# Sequence variants of a minibinder against a DUF4160 domain-containing protein

The binder covers one face of a helix, together with neighbouring strand and loop residues, on a DUF4160 domain-containing protein from Burkholderiaceae. This surface mixes hydrophobic side chains with polar and charged ones.

Target sequence: MPTIIDRNGYRVLVRTADPRPAHVHVRGAGYEVVFLLNCPQGPLALREFKGNIPAARIRRLANEIETELAVMCAAWRKYHGRYY

Starting design, a minibinder of 74 residues: MKKEYVERLVAVLKKRLGADSVEPLDWDEDSDPNRILELTKDGKTVYELVWLGGPHAKPDAVVARFRLQLAALQ

Backbone model:
Amino acid sequence: MPTIIDRNGYRVLVRTADPRPAHVHVRGAGYEVVFLLNCPQGPLALREFKGNIPAARIRRLANEIETELAVMCAAWRKYHGRYY
Amino acid sequence: MKKEYVERLVAVLKKRLGADSVEPLDWDEDSDPNRILELTKDGKTVYELVWLGGPHAKPDAVVARFRLQLAALQ
């Protein structure tokens, strides 16, 4: 599964076998957060999370990666063809 | 103010969804443009990421999203 963004402490992934609507998985130490992308305009929505991650961290992850929405949506379309 | 808006939004959500509780997961007053709301109803817990200041933070929009989540848990 392709890593779209690789940052200190987490990776943002598009899973090629996942169903629509467009989303990304954010994996860090002991946690995973799934954001719906709402392509092409956003904003990110929270679909689910698991593991040991405080709410402030989830909010910061969303803020940090929201600026890369165009990159993430393009990656989703590359592998899946359609956002919805 | 973002805090005052969140307080009003929480009250509206609790009433309109008939929730046992609705609370932000934190009351951080820094510059972050979003909040995560936790809603509990009938032993179920759902979450929404709300981007303050935009159309997706309007009460009708947030209510609609929470209703979809609650329905999916049936």

Every structure here is computed, and every outcome is inferred from those structures without experimental measurement. Mutations always refer to the binder, and each variant is made from, and compared with, the best design so far.

## 1. W51V

W51V comes out behind the starting design in the prediction. On the binder's third strand, W51 rests against target P43, A62 and E66 and hydrogen-bonds to the backbone of target L44. The variant cannot be placed reliably, probably because valine has neither the reach of the indole ring nor its hydrogen-bond donor.

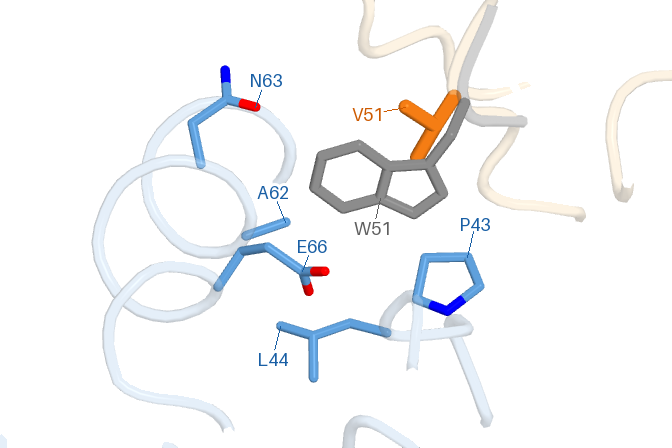
W51V overlaid on the earlier design's pose, with the old side chain in gray, the new one in orange, and target P43, L44, A62, N63 and E66 in blue. In every panel, a dashed line is a polar contact in that particular model; the text counts only contacts that most of the models share.

## 2. D26T

With D26T, the modelled interaction gets weaker. The binder's loop aspartate forms a salt bridge with target R59 and a hydrogen bond to the backbone of target A56. Removing its charge may be the cost, although the variant has no dependable pose in which to check this.

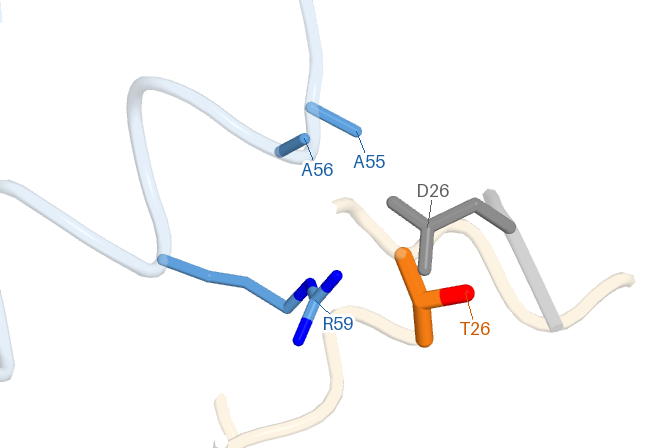
D26T overlaid on the earlier design's pose, beside target A55, A56 and R59.

## 3. L49W

L49W is far less likely to bind, by the model. Binder L49, on the third strand, sits against the hydrophobic target residues F35, A45 and L46. No convincing complex emerges with tryptophan, suggesting that the ring is too bulky for this space.

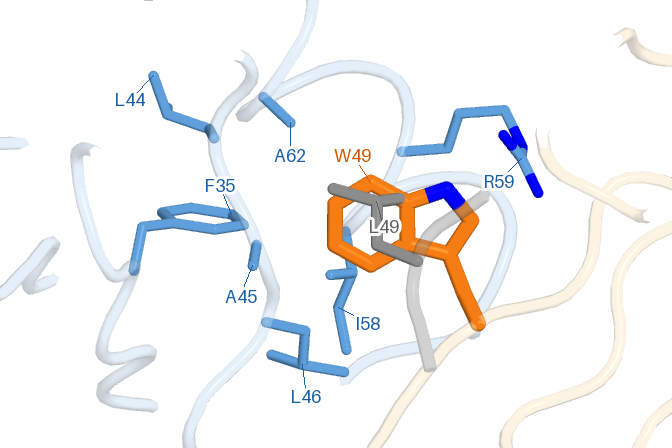
L49W among target F35, L44, A45, L46 and A62.

## 4. R35V

R35V outperforms the starting design in silico and is carried forward. On the binder's second strand, R35 puts a positive charge near target R59, whereas valine only grazes that residue. Relief of repulsion is the likely benefit.

Nearby contacts also shift. The backbones of binder L25 and D26 gain hydrogen bonds to target R59, while D26 loses its salt bridge and its bond to target A56. Binder P33 leaves target N63.

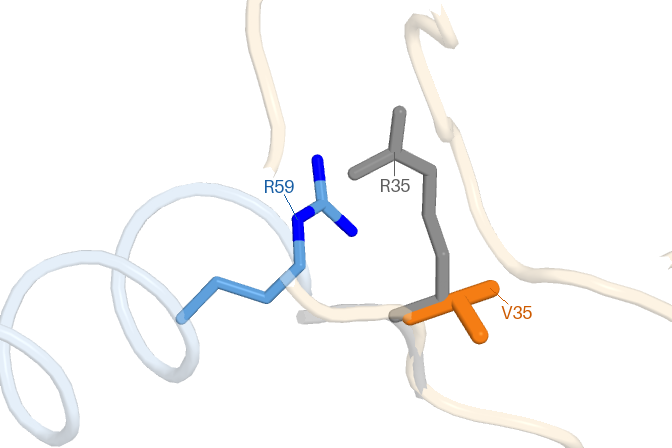
R35V beside target R59.

## 5. Y47K

The Y47K variant is expected to be a weaker binder than the best design so far. Both side chains reach from the binder's third strand to target F49, and binder P33 regains contact with target N63. A flexible, charged lysine is presumably a poorer partner for phenylalanine than an aromatic ring is.

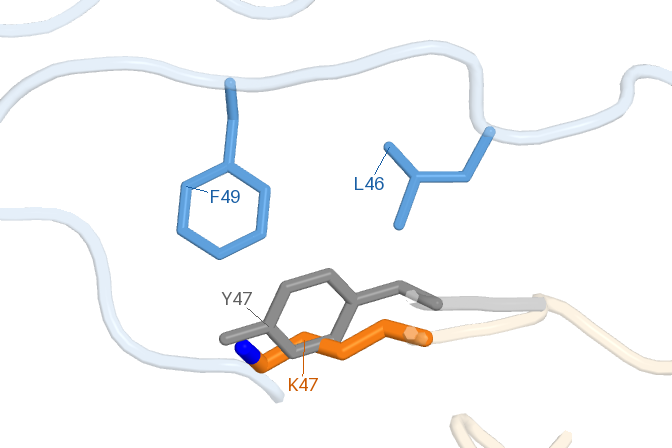
Y47K with target L46 and F49.

## 6. N34Q

N34Q comes out about level in the prediction and is not retained. Binder N34, on the second strand, lies against target R59 and hydrogen-bonds to target N63. The longer glutamine keeps the packing but bonds to the backbone of target R59 instead, apparently an even exchange.

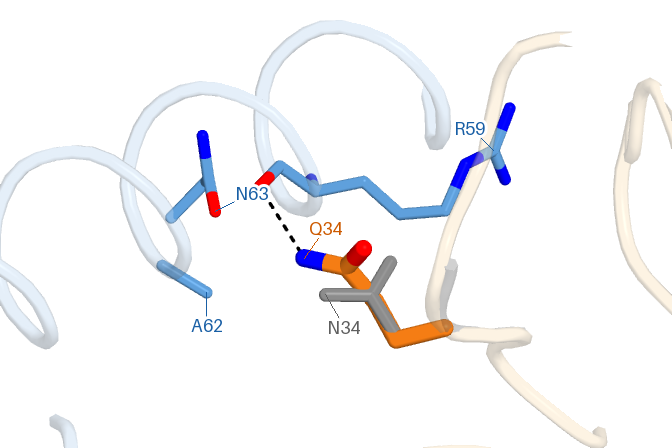
N34Q with target R59, A62 and N63.

## 7. V12E

V12E leaves the modelled interaction essentially unchanged and is not kept. Neither residue makes steady contact with the target from this position in the binder's first helix, which may explain why the added charge matters little.

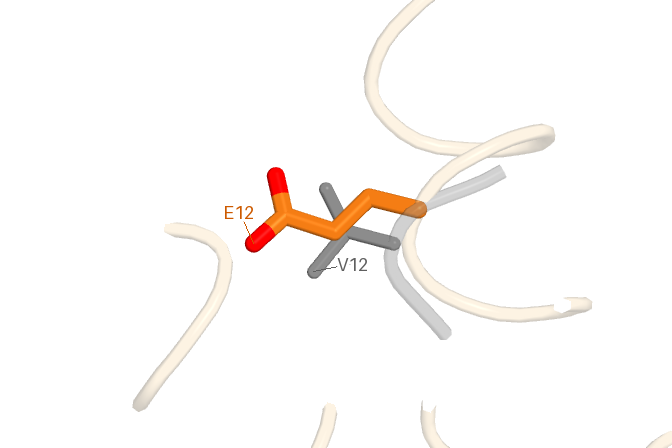
V12E, with no target residue near enough to be drawn.

## 8. D28V/L68K

D28V/L68K comes out ahead in the prediction, and both mutations are carried forward. By this stage, binder loop residue D28 has no steady target contact, and valine only brushes target R59. Position 68, in the binder's second helix, has no lasting contact before or after.

Elsewhere, binder D26 settles against target A55 and binder P33 against target N63. This added packing may help, but the gain cannot be assigned to either mutation alone.

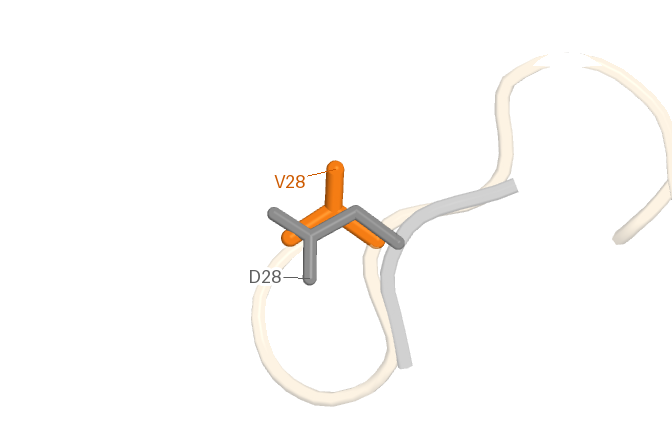
D28V, with no target residue close enough to appear.

## 9. L25A

L25A is more likely to bind, by the model, and becomes the best design so far. Binder loop residue L25 lies against target A55 and makes a backbone hydrogen bond to target R59; alanine retains only a light touch on A55.

Further along the binder loop, D30 gains a salt bridge with target R59, and D32 trades its own for a backbone hydrogen bond to that arginine and a hydrogen bond to target N63. Binder D26 loses its contacts with target A55 and R59. The smaller side chain plausibly lets the loop seat itself more favorably.

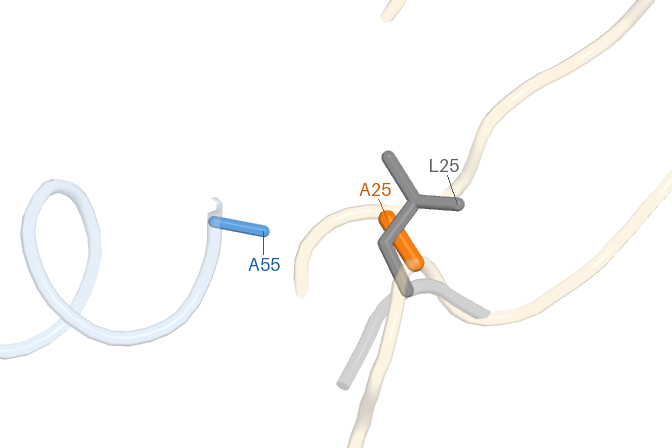
L25A next to target A55.

## 10. L49F

L49F falls far behind in the prediction. In the best design so far, this third-strand leucine touches target A62, and with phenylalanine the model finds no reliable arrangement. As with tryptophan, an aromatic ring seems to fit poorly despite being hydrophobic.

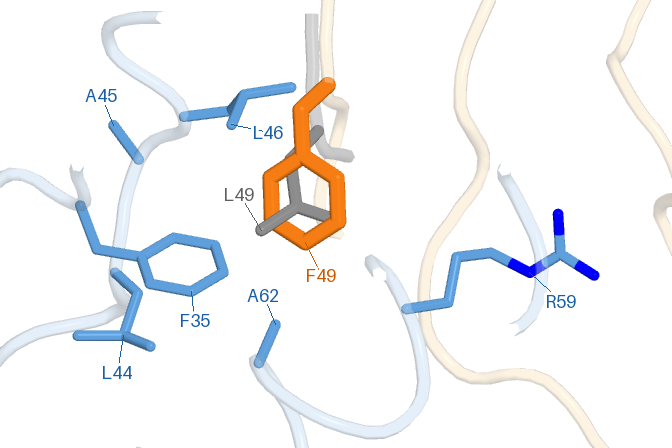
L49F among target F35, L44, A45, L46 and A62.

## 11. D30H/L49V

With D30H/L49V, the modelled interaction gets much weaker. The mutations replace the loop aspartate paired with target R59 and shorten the strand leucine that meets target A62, and the binder's placement becomes uncertain. Lost charge, lost packing or both could be responsible.

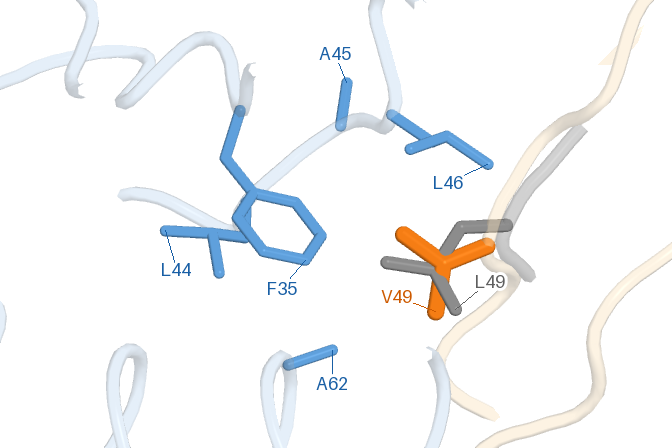
L49V with target F35, L44, A45, L46 and A62.

## 12. W27Q

W27Q underperforms in silico. Binder loop residue W27 lies against target R59, which glutamine scarcely reaches. Binder D26 gains contacts with target A55 and A56, but binder D30 loses its salt bridge and D32 its hydrogen bonds to target R59 and N63. Aromatic rings pair well with arginine, and this one may also help position the loop.

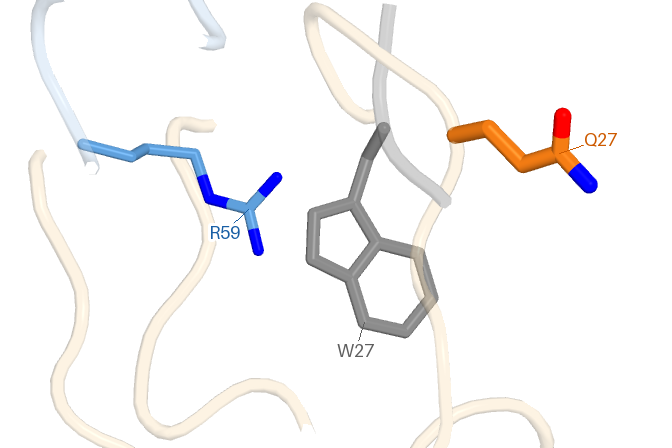
W27Q beside target R59.

## 13. S31Y

S31Y is less likely to bind, by the model. Neither side chain at this loop position steadily touches the target, so direct contacts do not explain the result. Target R59 gains salt bridges with binder D26 and D32 but loses its contacts with binder W27, D30 and the D32 backbone. The bulky tyrosine may push the loop into a less favorable shape.

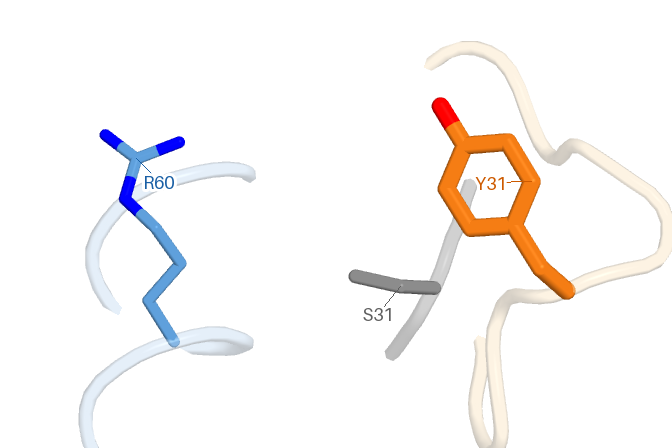
S31Y near target R60.

## 14. D32L

D32L performs about the same in silico and is not adopted. The loop aspartate's hydrogen bonds to target R59 and N63 give way to leucine packing against target R59, R60 and N63. Binder D26 gains a salt bridge with target R59, while binder W27 leaves that arginine and binder K2 brings a like charge near it. These gains and losses appear to cancel.

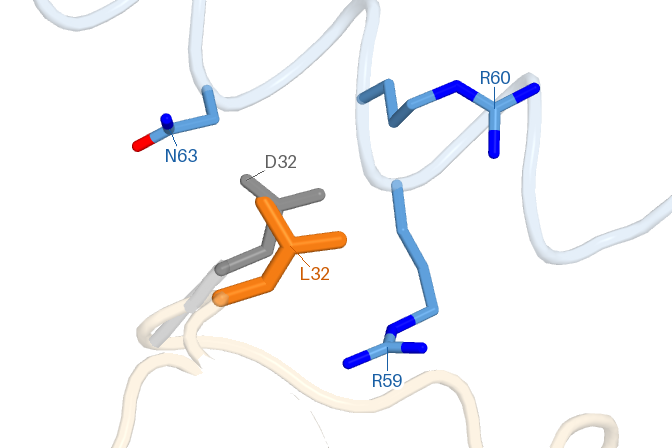
D32L with target R59, R60 and N63.

## 15. E29S/W51R

E29S/W51R is expected to be a far weaker binder. Binder loop residue E29 has no steady target contact, whereas W51 spans target P43, A62, N63 and E66 and bonds to the backbone of target L44. The variant yields no trustworthy pose. Loss of the tryptophan is the likelier cause, given W51V, but this pair does not isolate it.

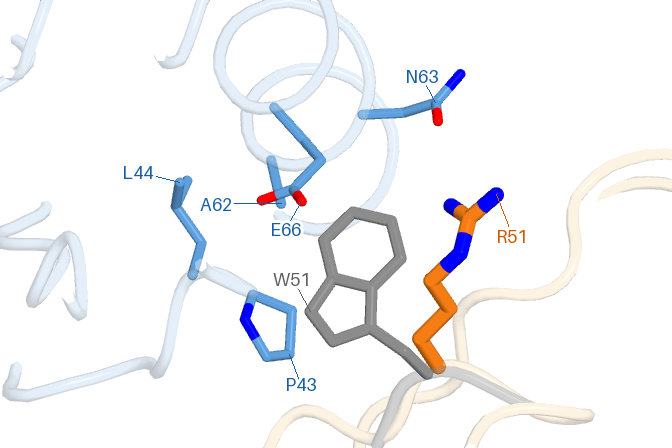
W51R overlaid on the earlier design's pose, with target P43, L44, A62, N63 and E66.

## 16. I36K

I36K comes out far behind in the prediction. From the binder's second strand, I36 nestles against target A55, I58 and R59, and the lysine variant has no well-defined position on the target. A positive charge is probably costly in a largely nonpolar contact beside an arginine.

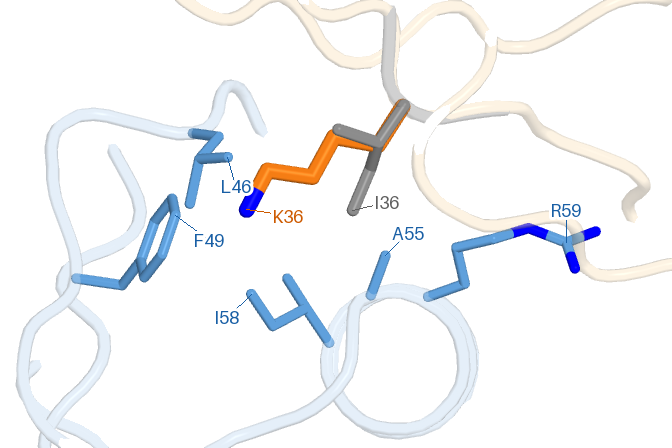
I36K overlaid on the earlier design's pose, with target L46, F49, A55, I58 and R59.

## The best design and what the target favors

The best design overall carries L25A/D28V/R35V/L68K. It comes out far ahead of the starting design in the prediction, and its interface is modelled with confidence.

Final sequence: MKKEYVERLVAVLKKRLGADSVEPADWVEDSDPNVILELTKDGKTVYELVWLGGPHAKPDAVVARFRKQLAALQ

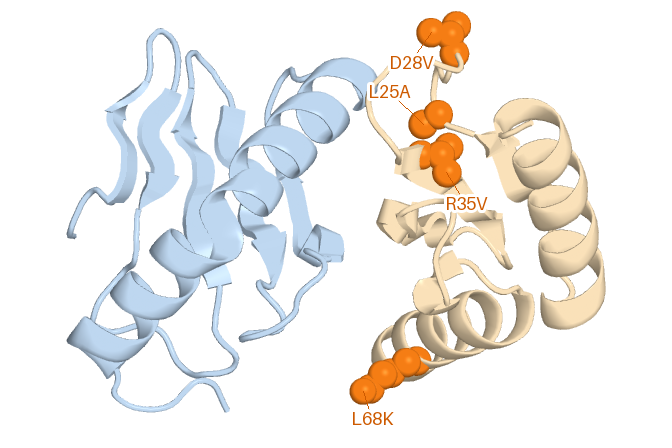
The whole final complex, with the target in pale blue, the binder in pale orange and the side chains that differ from the start as orange spheres.

The predictions favor a hydrophobic strand face with closely matched shapes. Binder I36 supplies an aliphatic side chain for target A55, I58 and R59, and binder L49 a medium-sized one for target A62. Binder Y47 offers an aromatic partner to target F49. Binder W51 provides a broad ring between target P43 and the helix, along with a hydrogen bond to the backbone of target L44.

Around target R59, the predictions favor a binder with an aromatic ring at 27, an uncharged residue at 35 and a small one at 25. Binder D30 supplies a salt bridge, although its contribution is never tested alone. Binder positions 32 and 34 are more forgiving, accepting leucine and glutamine respectively.

By the model, a binder should avoid positive charge at 35, 36 or 47, aromatic bulk at 31 or 49, threonine in place of D26, and loss of the tryptophan at either 27 or 51.